Side-chain replacements in a minibinder against Cupin

A histidine, clustered with others beside a largely hydrophobic pocket, marks the binding site on Cupin, a protein from Pseudomonadota. Its partner here is a 66-residue minibinder. All structures and binding effects described are computed rather than measured.

Target sequence, possibly one domain of the protein: MHEGLPTATASPTCRVLRASDPALAEQGVFYASGISAQTTGATGLSLHRVTIPPGGLARPHLHAAHETAIYALTGTSKVWYGAALEHHEVVAAGDFLYIPAGMPHQPYNDGAEPAVVLVARTDPNTQESVVLLPELDHLHG

Starting binder: EDIIIAVYKLMTLTVGGKKYYVFLVFYIDEDGNKKSKYLFYYEEDGELYPADEEIQKDAKEILFSF

Computed backbone of the complex, before any changes:
């Protein structure tokens, strides 16, 4: 048994994950798993911090089983969404974005600055239901 | 010698009927420092194989996004 590893069998209690915690620092600048099953024993949600670098562009995808809620901390990201990625939104610092389960979307950052967001998902293991949609790859780049 | 201390399944990605996994591995390196790294595998007939670089890139771009 490894000391310090969280287990799913532990009784839940309130946890603070400190920004100075080496485990958070070790995950790097682009992704920090703040709250999850692995870090706190969460069972119904996760909350993590994501940095979309300048020029960052994800392939079109959806989260088959889970809802996503986003709060933008700094910078600006953009997203195409819909069955044919026919809708567009700009997500600036201070904005909230909701993405339902099963909704095709393609997030990107075409600005010169990083876009930092908090991402909450009804997935305690962060991204267990991602489905790529190759039929949509060519619509916007 | 590196000592593995934890392995977490961070992402499951499905494309073209194939399933891919991203694992976050925590380990202690030869100097005693705690480190982490990502490992990428695909599943075929119940077995796991290392994913090629194109899938690794696709998975990272989604991981660093939403």
């Amino acid at each position: 048994m490894h000391e310090g590893l969280p287990t799913a069998t532990a009784s839940p209690t309130c946890r603070v994950l400190r920004a100075s915690d080496p485990a958070l620092a070790e995950q790097g600048v682009f992704y920090a798993s703040g709250i999850s099953a692995q870090t706190t024993g969460a069972t119904g949600l996760s909350l993590h911090r994501v940095t979309i670098p300048p020029g960052g562009l994800a392939r079109p995808h959806l989260h088959a089983a889970h809802e996503t809620a986003i709060y933008a901390l700094t910078g600006t990201s953009k997203v195409w969404y819909g069955a044919a990625l026919e809708h567009h939104e700009v997500v600036a610092a201070g904005d909230f974005l909701y993405i339902p389960a099963g909704m095709p979307h393609q997030p990107y950052n075409d600005g010169a600055e990083p876009a930092v967001v908090l991402v909450a998902r009804t997935d305690p293991n962060t991204q267990e239901s991602v489905v790529l949609l190759p039929e949509l790859d060519h619509l916007h780049g | 010698e590196d000592i593995i201390i934890a392995v977490y399944k961070l992402m499951t990605l499905t494309v073209g009927g194939k399933k891919y996994y991203v694992f976050l591995v925590f380990y202690i390196d030869e100097d005693g420092n705690k480190k982490s790294k990502y490992l990428f595998y695909y599943e075929e007939d119940g077995e796991l194989y290392p994913a090629d670089e194109e899938i690794q890139k696709d998975a990272k771009e989604i991981l660093f996004s939403f």

The binder's last residue, Phe66, sits in the pocket, while its first strand pairs with the target backbone between Gln127 and Leu132. Each variant carries replacements in the binder and is compared with the reference, the best design so far.

Leu10Val/Leu13Met changes first-strand leucines that rest on target Tyr31 and on target Val130 and Leu132, respectively. This variant will presumably bind far more weakly than the reference. Val10 still meets Tyr31, but Met13 moves to target Gln127, the binder shifts, and part of the strand pairing breaks. The leucines may help hold the strand in register.

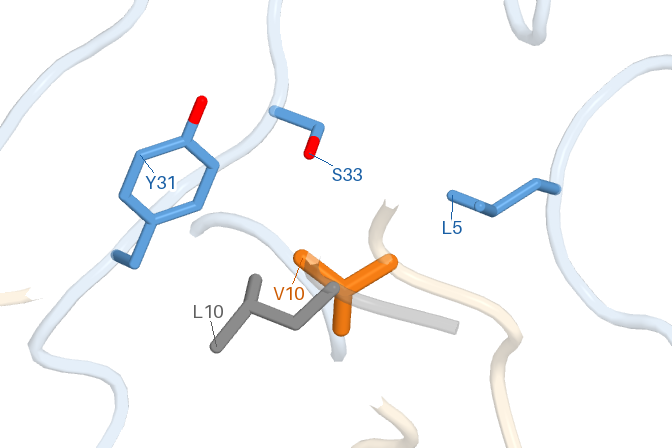
Leu10Val near target Tyr31 and Ser33, with the old binder laid onto the new pose, the old side chain gray, the new one orange and target residues blue. Each close-up shows one of several predicted models, with close polar atoms joined by dashes; only those that persist from model to model count as bonds in the text.

Leu10Thr/Leu13Val puts smaller, beta-branched residues at the same contacts. Taken together, they appear to disfavor binding in the model. Thr10 leaves target Tyr31 for Asn125, and Val13 retains only target Leu132, suggesting insufficient reach.

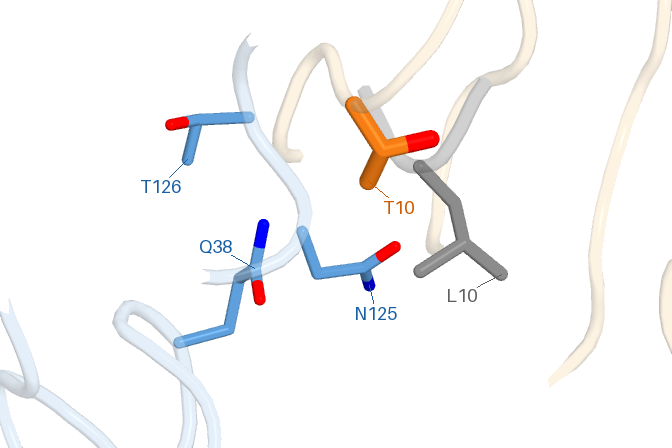
Leu10Thr near target Asn125 and Thr126, with the old binder overlaid on the new pose.

Ile4Leu/Lys9Leu alters an isoleucine with no lasting target contact and a lysine that forms a salt bridge with target Glu128. With both in place, the binder is predicted to fall far below the reference. No reliable bound arrangement emerges, and the lost charge pair is the likelier cause.

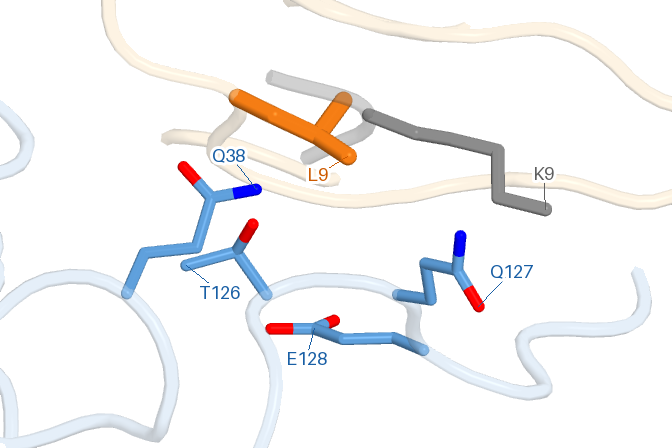
Lys9Leu near target Gln38 and Glu128.

Leu10Phe/Thr12Arg enlarges the leucine on target Tyr31 and a threonine whose backbone pairs with target Gln127 and Val130. Much weaker binding is expected. Phe10 keeps its partner, but Arg12 trades the pairing for a hydrogen bond to the backbone of target Glu128, probably loosening the strand.

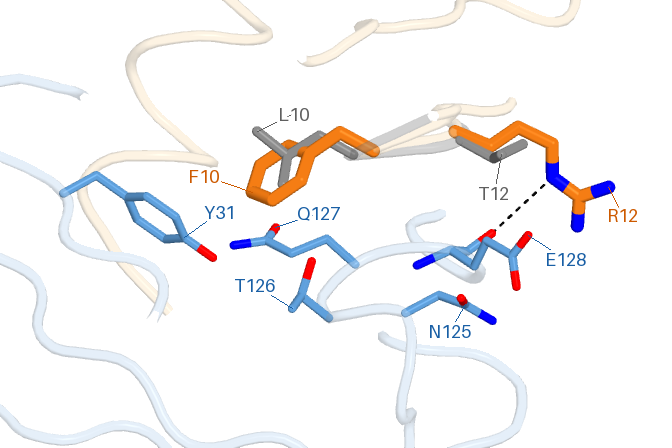
Leu10Phe/Thr12Arg near target Tyr31, Gln127 and Glu128.

In the binder's helix, Asp58Glu/Glu61Val lengthens the salt-bridge partner of target Arg59 and replaces a glutamate that grazes target Leu57 and Ala58. The pair is predicted to disfavor binding strongly. The model cannot place the binder with confidence, so contacts offer no explanation, although valine's poor fit to helices may contribute.

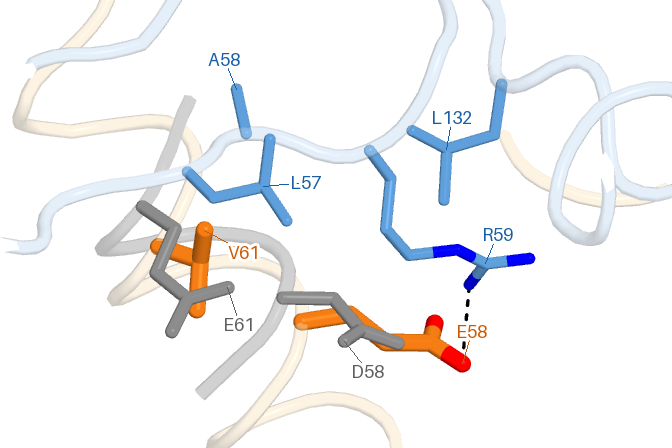
Asp58Glu/Glu61Val near target Leu57, Ala58 and Arg59.

Tyr8Arg/Leu24Pro replaces strand residues lying against target Gln38 and Gln27, respectively. With these changes, the modelled binder underperforms the reference. Arg8 turns to target Ala23, Pro24 makes no steady contact, and binder Ser36 loses its hydrogen bond to target Glu26. Proline, lacking a backbone NH, may also unsettle the second strand.

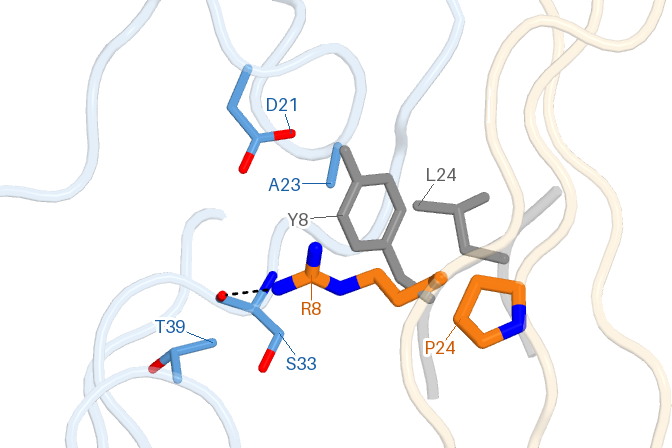
Tyr8Arg/Leu24Pro near target Asp21 and Ala23, with the old binder overlaid on the new pose.

Val15Pro/Tyr38His changes a valine on target Leu132 and Pro134 and a third-strand tyrosine that skims target Gln27 and Tyr31. The variant is expected to bind far more weakly. His38 reaches target Val29 and Pro15 still touches Leu132, but binder Thr14 loses its backbone pairing. Proline plausibly distorts this end of the strand.

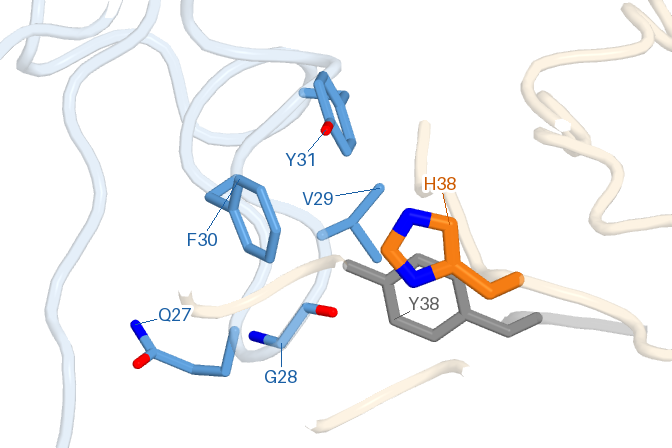
Tyr38His near target Val29, Phe30 and Tyr31.

Tyr38Met/Glu61Ile replaces that same peripheral tyrosine and the glutamate beside target Leu57 and Ala58. Together, the replacements appear binding-neutral in the prediction. Met38 brushes target Phe30 and Ile61 settles against Ala58, while contacts with target Glu26 and Gln27 disappear. Small gains and losses may cancel, and the reference stays.

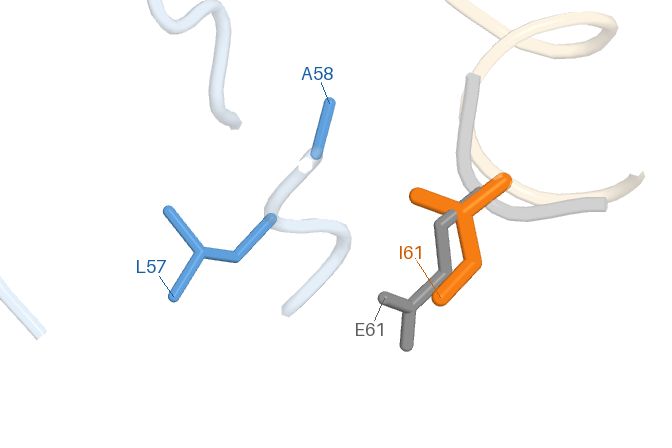
Glu61Ile beside target Leu57 and Ala58.

Lys9Thr/Ser65Met removes the salt bridge to target Glu128 and enlarges a serine lightly touching target Val50, Ile52, Ala58 and Pro107. This binder is predicted to trail the reference badly, and no dependable complex forms in the model. Losing Lys9 is again a suspect, though methionine could also crowd the pocket entrance.

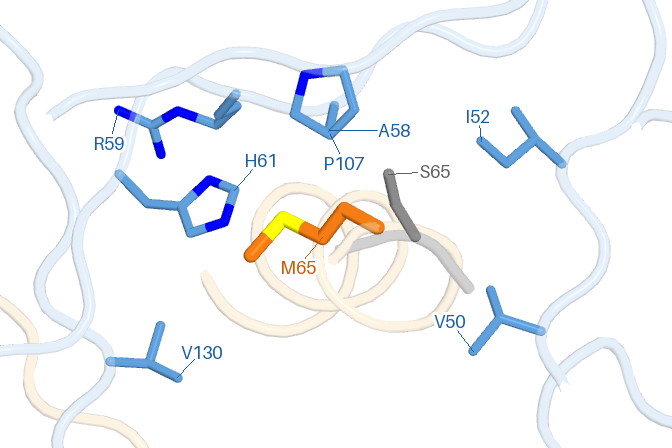
Ser65Met near target Val50, Ile52 and Pro107.

Asp58Ser/Phe66Tyr changes the partner of target Arg59 and the ring buried among target Ile52, Ile70, Val79, Leu97, Ile99 and Pro107. The variant is expected to bind more strongly and becomes the reference. Ser58 hydrogen-bonds to Arg59 in place of the salt bridge. Tyr66 keeps the ring's packing and the backbone hydrogen bonds to target His61, His63 and His105, adding contact with target Val119 and a hydrogen bond to target Ser77. Satisfying a hydroxyl within an oily pocket is a plausible source of the gain, but neither replacement is tested alone.

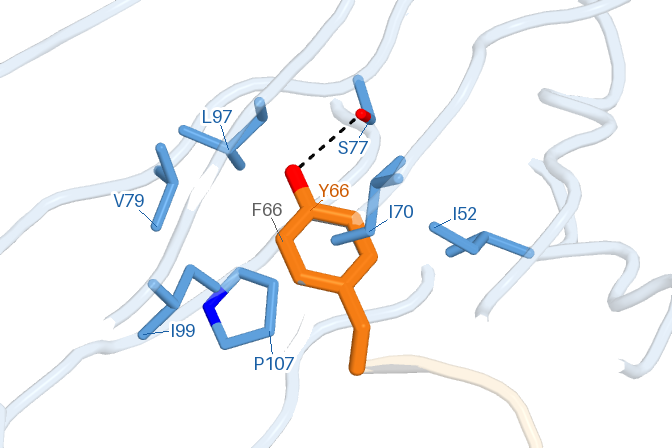
Phe66Tyr among target Ile52, Ile70, Ser77 and Leu97.

Leu10Phe/Tyr66Leu adds a ring beside target Tyr31 and takes one out of the pocket. The combination is computed to disfavor binding heavily. The binder's placement becomes uncertain, perhaps because leucine can neither fill the cavity nor hydrogen-bond to target Ser77.

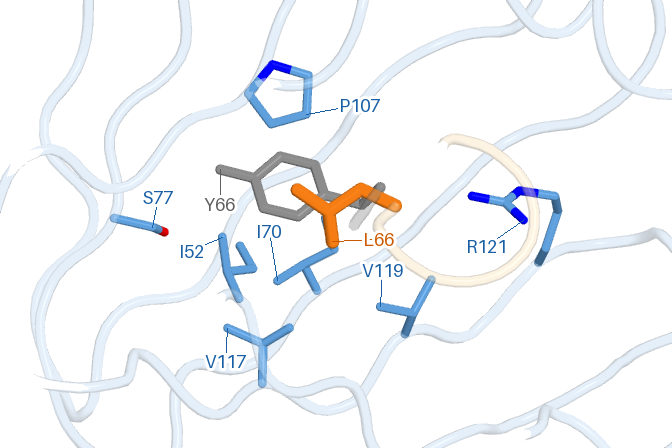
Tyr66Leu among target Ile70, Ser77 and Val119.

Thr12Ser/Leu13Phe trims the threonine paired with target Val130 and enlarges the leucine on target Val130 and Leu132. With both in place, predicted binding matches the reference, which is retained. Ser12 hydrogen-bonds to the target backbone at Gln127 and Glu128, and Phe13 covers the same patch as leucine. That surface seems to accept a ring without rewarding it.

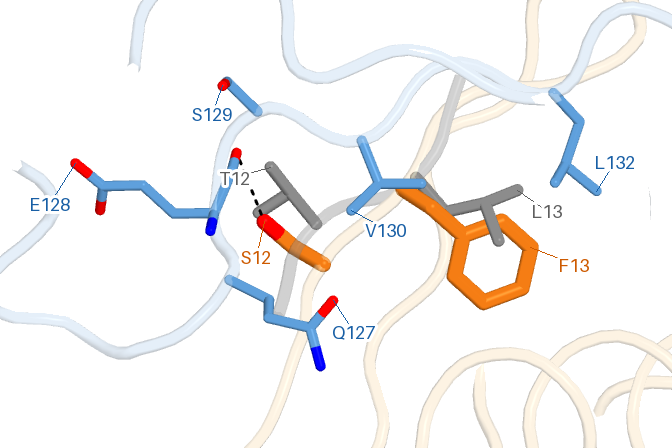
Thr12Ser/Leu13Phe along target Gln127, Val130 and Leu132.

Val15Glu/Tyr38Phe puts a charge where valine meets target Leu132 and Pro134, and removes the hydroxyl from a ring grazing target Tyr31. Stronger binding is predicted, and both replacements are carried forward. Glu15 preserves the packing and adds a salt bridge to target Arg59, whereas Phe38 has no persistent contact. Glutamate is thus the likelier contributor: its methylene groups can cover a nonpolar surface while its tip reaches a charge.

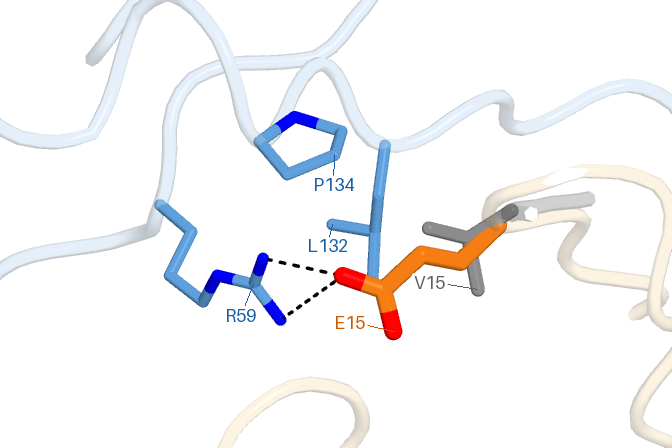
Val15Glu near target Arg59, Leu132 and Pro134.

Leu13Arg/Tyr66Arg brings positive charge to the target's Val130 and Leu132 patch and to its pocket. Jointly, these replacements sharply disfavor modelled binding. No convincing pose is found, probably because burying arginine costs hydration that nonpolar walls cannot repay.

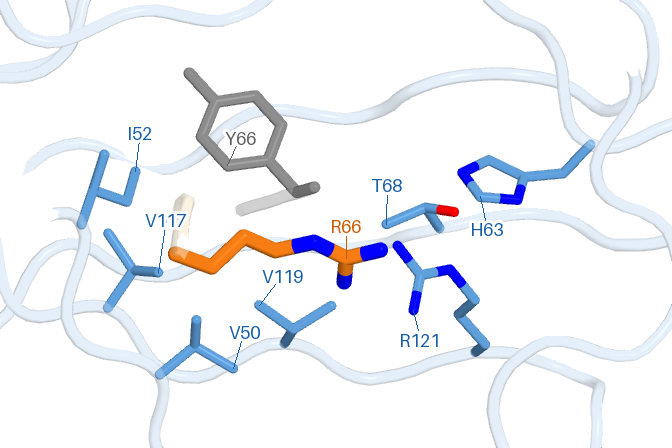
Tyr66Arg, laid onto the earlier pose, near target Ile52, His63 and Arg121.

Thr12Ala/Ile62Gly shrinks the strand-pairing threonine and a helix residue resting on target His61. The resulting binder is expected to underperform the reference by a wide margin. Ala12 keeps the backbone pairing, but Gly62 loses His61, and binder Glu61 leaves target Leu57 and Ala58. This points toward glycine, which removes packing and tends to loosen helices.

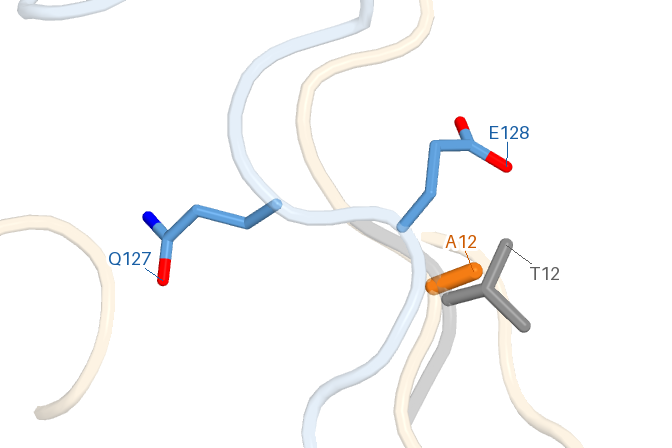
Thr12Ala beside target Gln127 and Glu128.

Lys35Leu/Tyr66Arg changes a third-strand lysine with no stable target contact, along with the pocket tyrosine. Binding will presumably be far weaker than for the reference. Again the model finds no trustworthy arrangement. Since binder Leu13 is intact this time, arginine in the pocket looks like the shared problem.

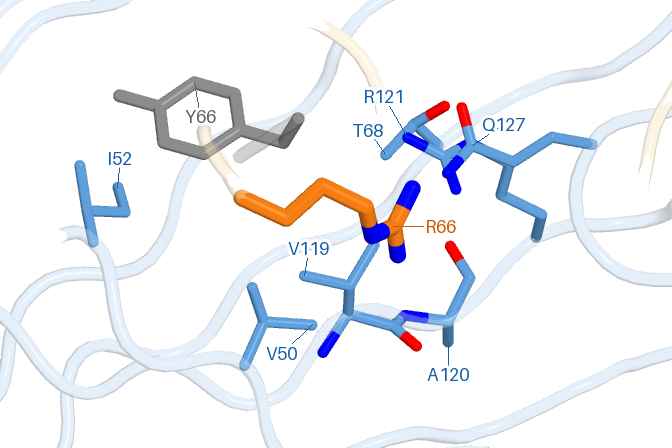
Tyr66Arg, laid onto the earlier pose, near target Val50, Val119 and Arg121.

Thr14Ile/Glu61Gln changes a threonine paired with target Val130 and Leu132 and the glutamate against target Leu57 and Ala58. The pair appears binding-neutral in the model and is not kept. Ile14 maintains the pairing, as suits a contact made through the backbone. Gln61 adds a hydrogen bond to the Leu57 backbone, which may merely replace one to water.

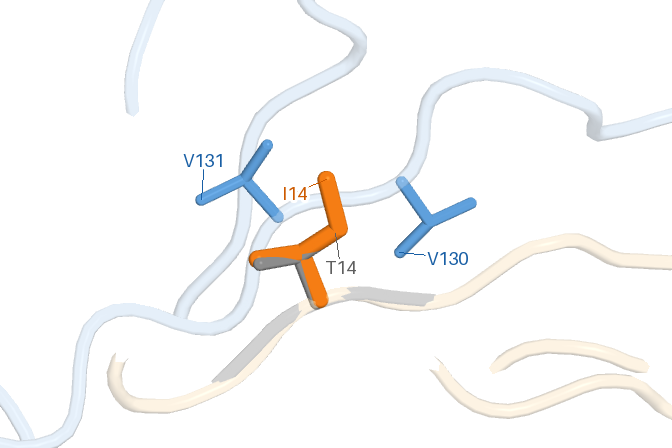
Thr14Ile beside target Val130 and Val131.

The best design overall carries Val15Glu/Tyr38Phe/Asp58Ser/Phe66Tyr. It is predicted to bind far better than the starting binder, with a confidently modelled interface.

Final binder: EDIIIAVYKLMTLTEGGKKYYVFLVFYIDEDGNKKSKFLFYYEEDGELYPADEEIQKSAKEILFSY

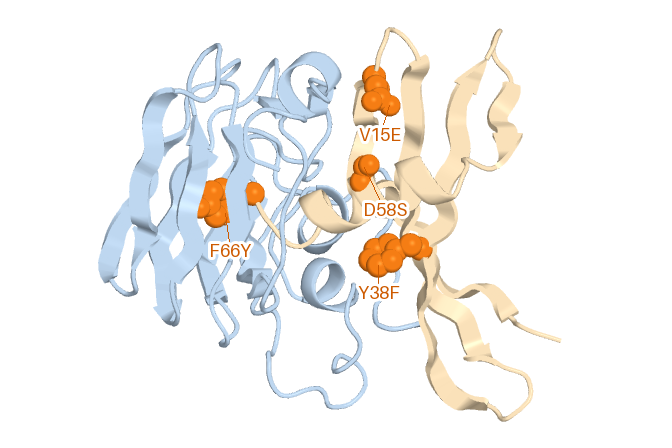
The final complex, with the target pale blue, the binder pale orange and the side chains that differ from the start as orange spheres.

The predictions favor an aromatic anchor at binder position 66, preferably a tyrosine that reaches target Ser77, and disfavor variants with leucine or arginine there. Around target Arg59, they favor glutamate at binder position 15 alongside serine at 58. Along the first strand, the preferred designs keep Lys9 for target Glu128, Leu10 for target Tyr31, and leucine or phenylalanine at 13 for target Val130 and Leu132. Binder positions 12 and 14 work mainly through their backbones, Ile62 appears to supply useful bulk against target His61, and binder positions 38 and 61 accept several side chains. Because replacements come in pairs, each preference is an inference, but the predictions argue against proline in the strands, glycine at 62, arginine at 12 and a charged side chain in the pocket.